# Side-chain chemistry of an antibody Fv against the tail tube terminator protein

This site on the tail tube terminator protein posed a mixed chemical problem: a binder had to cover exposed hydrophobic side chains while accommodating polar loops and neighbouring positive charges.

Target sequence: MNYRTSIADALVERLKKDMDGSNPTEFFTNMYGNVSRQTYSFEQINEFPYIAVHVGTETGNYLPSAQQWVYLEIPILIYDKEKDDINMQLEKLIADVKTSIDTGGNLQYTIMKPDGSTIDSEATDMQITSVSTDEGILSPFGFAQVNVTVRYMPLRRALDR

Starting Fv: VH: QVQLQQSGPRLVRPSQTLSLTCAISGDSVNNEYSEWSWIRQSPSRGLEWLGRTYLYKKWYNDYAVSVKSRITVNPDTSRNQFTLQLNSVTPEDTALYYCARTSFITEYDEEYYWGQGTLVTVSS VL: QSALTQPASVSGSPGQSITISCTGTSSNIGGGFYVTWYQQHPDKAPKVLLYYNSSRSSGVSSRFSGSKSGNTASLTISGLQAEDQADYHCSSFNESNQEVFGGGTKLTVL

Here is the predicted structure of the unmutated complex.
Amino acid sequence: MNYRTSIADALVERLKKDMDGSNPTEFFTNMYGNVSRQTYSFEQINEFPYIAVHVGTETGNYLPSAQQWVYLEIPILIYDKEKDDINMQLEKLIADVKTSIDTGGNLQYTIMKPDGSTIDSEATDMQITSVSTDEGILSPFGFAQVNVTVRYMPLRRALDR
Amino acid sequence: QVQLQQSGPRLVRPSQTLSLTCAISGDSVNNEYSEWSWIRQSPSRGLEWLGRTYLYKKWYNDYAVSVKSRITVNPDTSRNQFTLQLNSVTPEDTALYYCARTSFITEYDEEYYWGQGTLVTVSS
Amino acid sequence: QSALTQPASVSGSPGQSITISCTGTSSNIGGGFYVTWYQQHPDKAPKVLLYYNSSRSSGVSSRFSGSKSGNTASLTISGLQAEDQADYHCSSFNESNQEVFGGGTKLTVL
Repeated sequence: MNYRTSIADALVERLKKDMDGSNPTEFFTNMYGNVSRQTYSFEQINEFPYIAVHVGTETGNYLPSAQQWVYLEIPILIYDKEKDDINMQLEKLIADVKTSIDTGGNLQYTIMKPDGSTIDSEATDMQITSVSTDEGILSPFGFAQVNVTVRYMPLRRALDR
Repeated sequence: QVQLQQSGPRLVRPSQTLSLTCAISGDSVNNEYSEWSWIRQSPSRGLEWLGRTYLYKKWYNDYAVSVKSRITVNPDTSRNQFTLQLNSVTPEDTALYYCARTSFITEYDEEYYWGQGTLVTVSS
Repeated sequence: QSALTQPASVSGSPGQSITISCTGTSSNIGGGFYVTWYQQHPDKAPKVLLYYNSSRSSGVSSRFSGSKSGNTASLTISGLQAEDQADYHCSSFNESNQEVFGGGTKLTVL
């Protein structure tokens, strides 16, 4: 089952859609689709701003009868370059990411089975757990990180005998 | 082609114990991928889950809060069946009782199977 | 009262699409627990239509589809046919490992 990357991909698509310039009453910035799961160094980034949606640590909480809640950490890494005021630009990007998480509701994603068949599900209980910046040290480059925790319920795996 | 065949009395006196049996074919009651449930249906309450038994390293039971003090669901591996006992019945326990197999295996045919139903009347 | 809320009845004409809702709480549907949908014709046991929110059981027409968002799951029947006239139930597990049912919806095909 492909849970972790499917959830991260769903979040990539949400950020692309929300931060596309189409809703200027709610969002300050436009990513121009420059969001992916891939982590790059600043030297590898061709276009700014860039957002990487990472797949982090997960912890499980077993419920009775073989149900399980899994809490997945998703670091959202924000990279930008701005000569005049990189700190303000980062704060706009941070604000937009937070708006997308706080107002987007549960995250619709698809569970991918190894045979290619799919099951539709939701990641729930989305929480912003921390936000950090480079505090201007990297000017004219800027880096910020928004940590998100989501909760998902895996399908139970058959034990082959 | 899992099949569940119910048996048991259709009339029970108030304060007595309701006992029903569900015989299983096409699967085993000790299959660690299946849960064995009792569900009842009445016009006033609709479908109501009562409880289940299942094997996951050891036997477990889960019971609905509304009947937890009066219910027992037991597996019988030697006869490949499971039973319902509901103590101290009242007329409010009059319902159509179903046994069912539910599964937590998503990779196999995930059909939930229901028994044929047994209408149990609790009356003097 | 039922733990999951369904409309008591829904009606539609042949060929139309209808949707039946099933609303729970954060302790069941909203907690990420999967929804099962059942069809029940008169004097018959319920039959599973959909499990895991939207997966169709074997032999179930693609006219039946399911979705879930937040606390609410939906069963949609497109191309309504006379034989779709039945009672429809939803269920979910909750965090206390109880199975909880909706009150049922009577679908009438006019």

All structures and binding outcomes were computed predictions, with no measurements behind them. HC and LC mark the binder's heavy and light chains, each numbered sequentially; unprefixed residues belong to the target.

Initially, LC F33, LC Y34 and LC Y52 covered a patch including W69, I119, M153 and L155, while HC E35 and LC N97 hydrogen-bonded to S65.

## Trial 1

When HC Y56V and LC G31R/E95M were introduced, the predicted verdict was severe impairment. The LC G31 backbone had hydrogen-bonded to W69, and LC E95 had rested against it; HC Y56 had lacked a stable contact. The mutant could not be placed reliably, so crowding near W69 remained a conjecture. The starting design remained the running best.

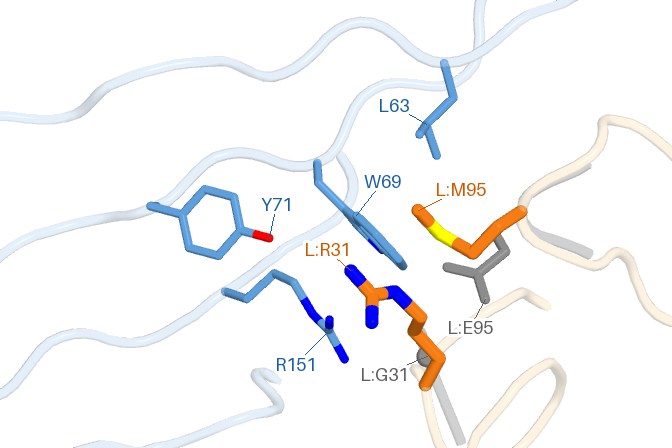
LC G31R/E95M overlaid on the earlier pose near W69 and Y71, with old side chains gray, new ones orange and target residues blue. The close-ups each come from a single predicted structure, whose polar contacts are dashed; some don't hold up in repeat predictions, and the text doesn't count them.

## Trial 2

The mutant HC E35Q with LC N53R/N97F was classified computationally as strongly affinity-reducing and was discarded. HC E35 and LC N97 had hydrogen-bonded to S65, and LC N53 to the D120 backbone. No dependable pose emerged. Phenylalanine cannot replace a side-chain hydrogen bond, one possible contributor.

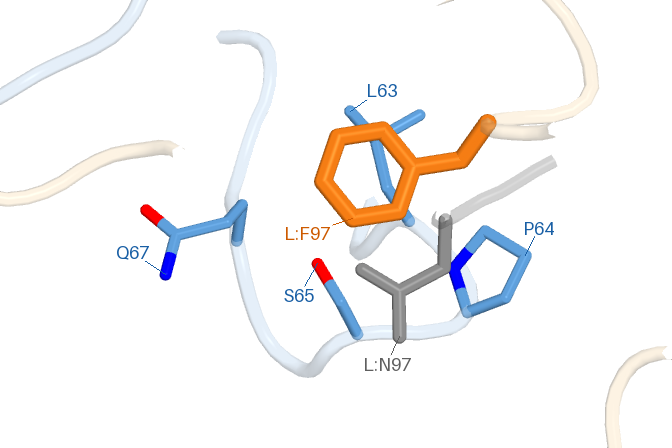
LC N97F beside P64, S65 and Q67.

## Trial 3

HC Y54F/E107D, compared with the running best, produced tighter predicted binding. In CDR-H2, HC F54 kept the tyrosine's contact with S65 and added P64, plausibly because a ring without a hydroxyl suited the nonpolar proline. HC E107 had only grazed the target, and HC D107 made no stable contact. HC R52 gained hydrogen bonds to S65, although it also approached the like-charged R156. Both mutations were kept, their contributions unresolved.

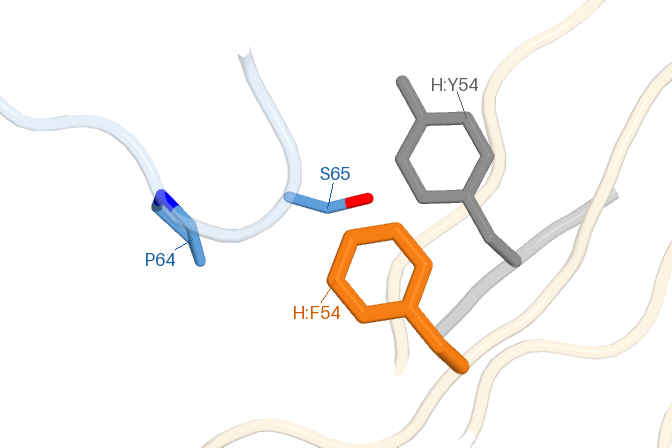
HC Y54F beside P64 and S65.

## Trial 4

HC R52G/Y60I with LC F33N: a much worse binder by prediction. HC R52 had bonded to S65, HC Y60 had lain against P64, and LC F33 had covered Q67, W69 and M153. The smaller replacements may have weakened both patches, but no trustworthy structure was obtained. None was retained.

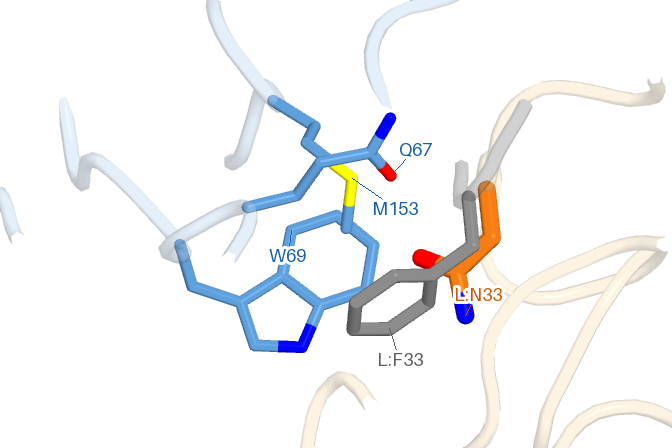
LC F33N near Q67, W69 and M153.

## Trial 5

For HC N30D/Y33E with LC G31P, the predicted call was enhanced binding. HC position 30 had no stable contact before or after, and HC E33 lost the tyrosine's contacts with A158 and R161. In CDR-L1, LC P31 exchanged glycine's backbone bond to W69 for glancing contacts with W69, N106, E122 and T124.

The pose shifted, bringing HC Y56 and HC Y60 onto L63 and HC F104 onto P64, at the cost of some bonding to S65. These contacts did not clearly explain the gain; proline may have stiffened its loop. This variant became the running best.

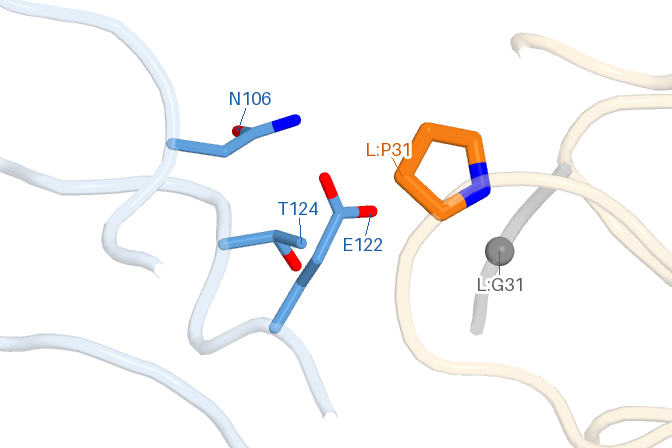
LC G31P near N106, E122 and T124, with the old binder overlaid on the new pose.

## Trial 6

With HC D107E and LC P31G engineered in, the target was predicted to find the binder a looser partner. HC E107 lost aspartate's faint contacts with K113 and R157. LC G31 recovered its bond to W69, but the pose shifted and LC F93 left R156. The restored bond apparently did not compensate for the other changes, and both reversions were rejected.

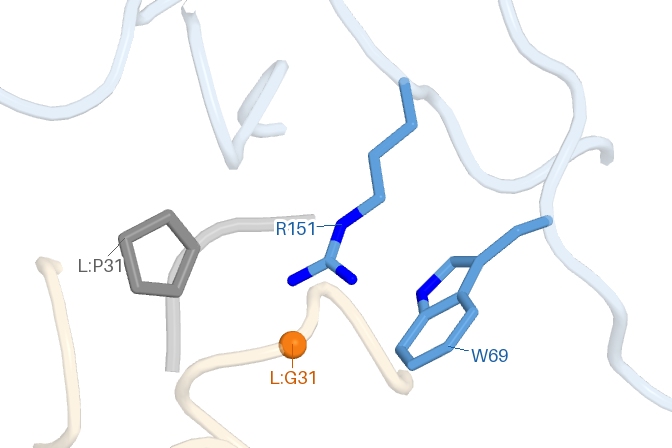
LC P31G near W69 and R151, with the old binder overlaid on the new pose.

## Trial 7

When HC T102W and LC P31R/Y52V were introduced, the computed verdict was severe impairment. HC T102 and LC P31 had only brushed the target, whereas LC Y52, in CDR-L2, had covered I119 and L155 and hydrogen-bonded to the R156 backbone. Valine lacks that reach and hydroxyl, although either bulky replacement could also have interfered. The variant gave no reliable pose and was dropped.

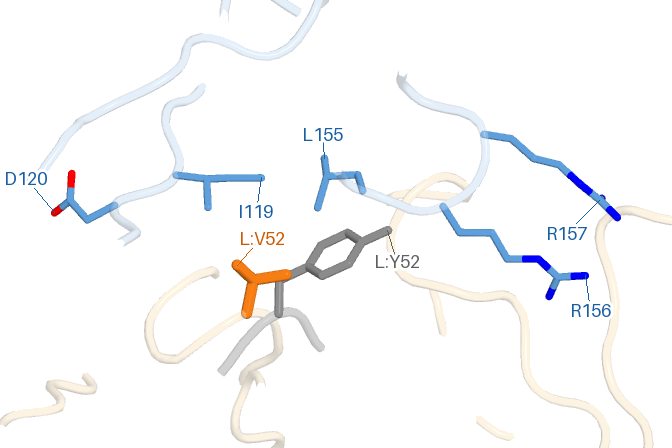
LC Y52V near I119, L155 and R156.

## Trial 8

The mutant LC Y52Q/F93D/N97T was classified as strongly affinity-reducing in the prediction. Besides LC Y52, it altered CDR-L3, where LC F93 had contacted Q67 and R156, and LC N97 had bonded to the S65 and Q67 backbones. Loss of aromatic surface was a plausible cause, though the new contacts could not be established. The running best stood.

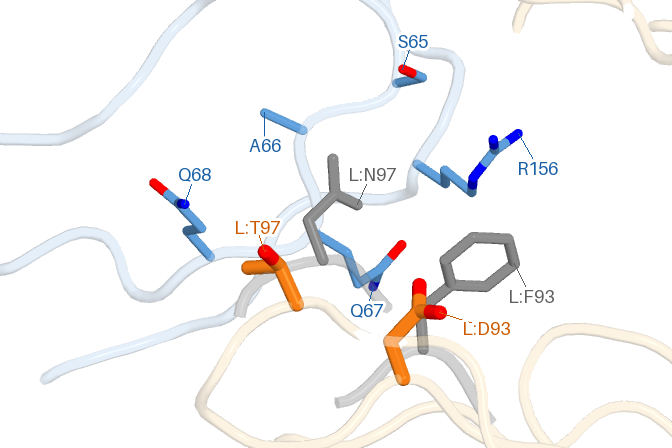
LC F93D/N97T overlaid on the earlier pose near S65, Q67 and R156.

## Trial 9

LC P31G/F93Y/N94T, compared with the running best, produced much looser predicted binding. LC G31 again bonded to W69, LC Y93 kept Q67 but lost R156, and LC T94 lost a marginal contact with Q67. In the shifted pose, HC Y56 left L63 and P64, while HC D109 gained a salt bridge to K113. These mixed changes did not readily explain so large a decline. The set was rejected.

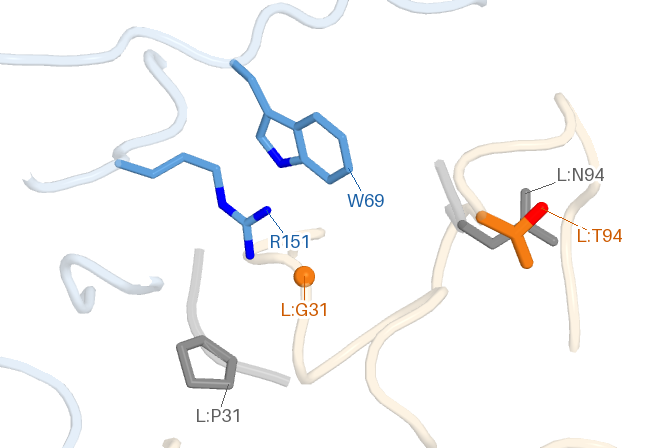
LC P31G/N94T with W69 and R151, the old binder overlaid on the new pose.

## Trial 10

HC Y60N with LC F33W/Y52S: a much worse predicted binder. The original rings had covered L63 (HC Y60), W69 and M153 (LC F33), and I119 and L155 (LC Y52). Small polar residues probably covered less, and tryptophan may have fitted poorly, but the modelled complex was too uncertain to tell. None was kept.

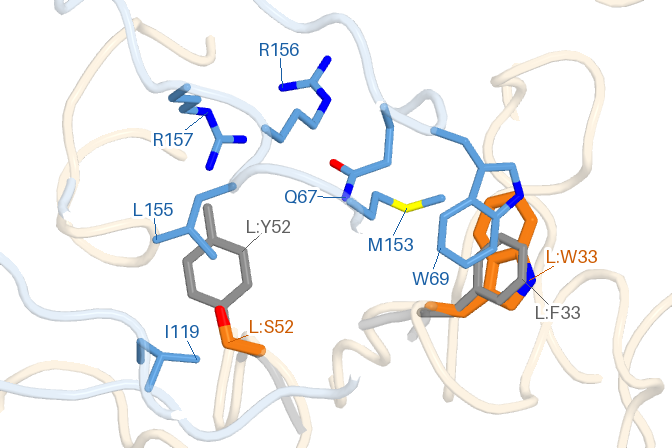
LC F33W/Y52S overlaid on the earlier pose near W69, I119, M153 and L155.

## Trial 11

For HC Y108E with LC N94F, the predicted call was greatly reduced binding. HC Y108 had only skimmed D115, and LC N94 had grazed Q67, so the old contacts explained little. Glutamate might have been repelled by D115, but no credible pose was available to check. The pair was discarded.

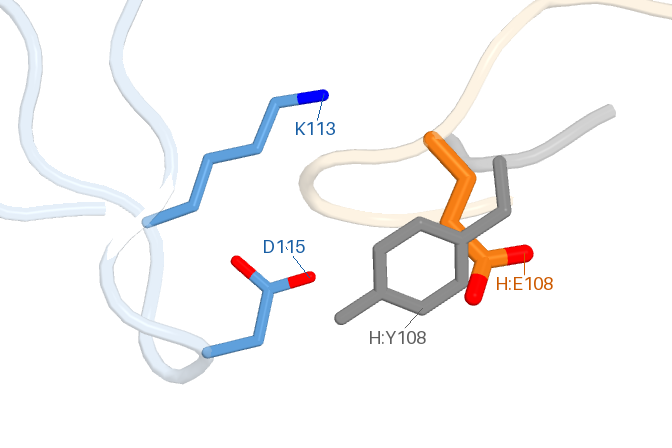
HC Y108E overlaid on the earlier pose near K113 and D115.

## Trial 12

With HC E110R and LC F33M, the target was expected to find the binder a far looser partner. HC E110 had formed a salt bridge with R157, which arginine would tend to repel. Methionine lacked the flat ring that LC F33 had presented to W69 and M153. Either could have mattered; the variant had no well-defined pose and was rejected.

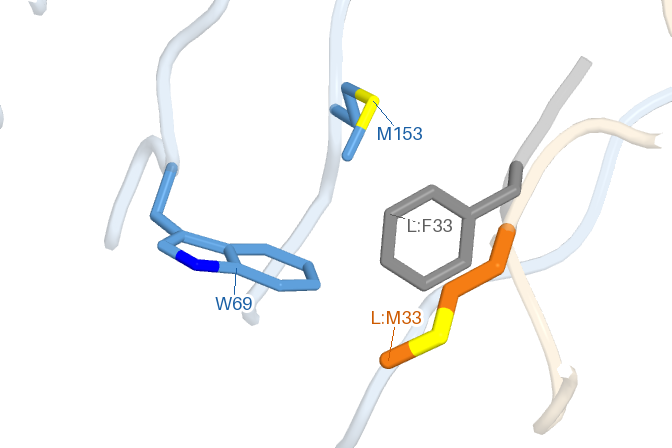
LC F33M beside W69 and M153.

## Trial 13

When HC S103A/T106N and LC N94T were introduced, the predicted verdict was improvement. In CDR-H3, HC S103 had bonded through its backbone to R157, which HC T106 had brushed; neither replacement held a stable contact. LC T94, like the asparagine, only grazed Q67.

The benefit appeared indirect. R157 gained a backbone hydrogen bond from HC E32 and a salt bridge with HC E33, and HC E35 regained S65, although contacts with L63 were lost. No single mutation could be credited, and all three entered the running best.

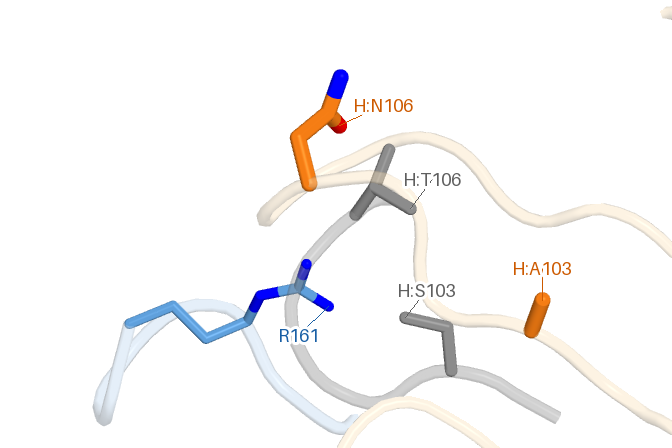
HC S103A/T106N shown with R161.

## Trial 14

The mutant HC Y56R/Y108E was classified computationally as strongly affinity-reducing and was not kept. HC Y56 had contacted P64 and D160, and HC Y108 had by then settled against I111, K113, P114 and L155. In a different pose, HC R56 met Y62 and approached the like-charged R156, while HC E108 paired with R161. That salt bridge apparently could not offset the lost aromatic packing and added repulsion.

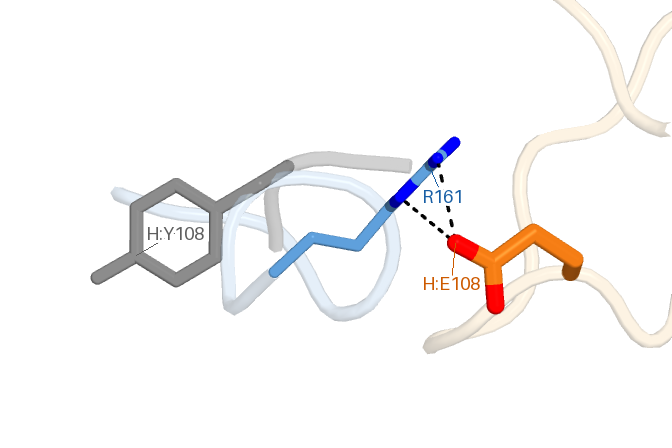
HC Y108E near R161, with the old binder overlaid on the new pose.

## Final design and target preferences

The best design came from trial 13. It carried HC N30D/Y33E/Y54F/S103A/T106N/E107D and LC G31P/N94T, had a confidently modelled interface, and was predicted to bind far better than the start.

Final Fv: VH: QVQLQQSGPRLVRPSQTLSLTCAISGDSVDNEESEWSWIRQSPSRGLEWLGRTFLYKKWYNDYAVSVKSRITVNPDTSRNQFTLQLNSVTPEDTALYYCARTAFINDYDEEYYWGQGTLVTVSS VL: QSALTQPASVSGSPGQSITISCTGTSSNIGPGFYVTWYQQHPDKAPKVLLYYNSSRSSGVSSRFSGSKSGNTASLTISGLQAEDQADYHCSSFTESNQEVFGGGTKLTVL

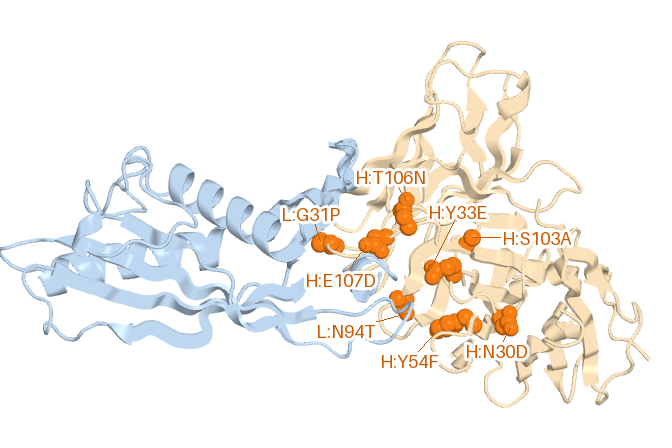
The final complex, with the target pale blue, the binder pale orange and side chains differing from the start as orange spheres.

The predictions favored aromatic cover for the nonpolar surfaces: LC F33 on W69 and M153, LC Y34 and LC Y52 around L155, HC Y108 against I111 and P114, and HC F54, HC Y56 and HC Y60 around P64. They favored hydrogen-bonding side chains at HC E35, HC R52 and LC N97 for the S65–Q67 loop. Carboxylates met the basic residues: HC E33, HC E35 and HC E110 at the R156–R157 pair, HC D107 at R161, and HC D109 at K113. Designs with proline at LC position 31 fared better than those with glycine or arginine.

The predictions disfavored sets that replaced interface rings with small or charged residues, or placed additional arginines near R156 and R157. Because mutations always came in groups, each positional preference remained an inference.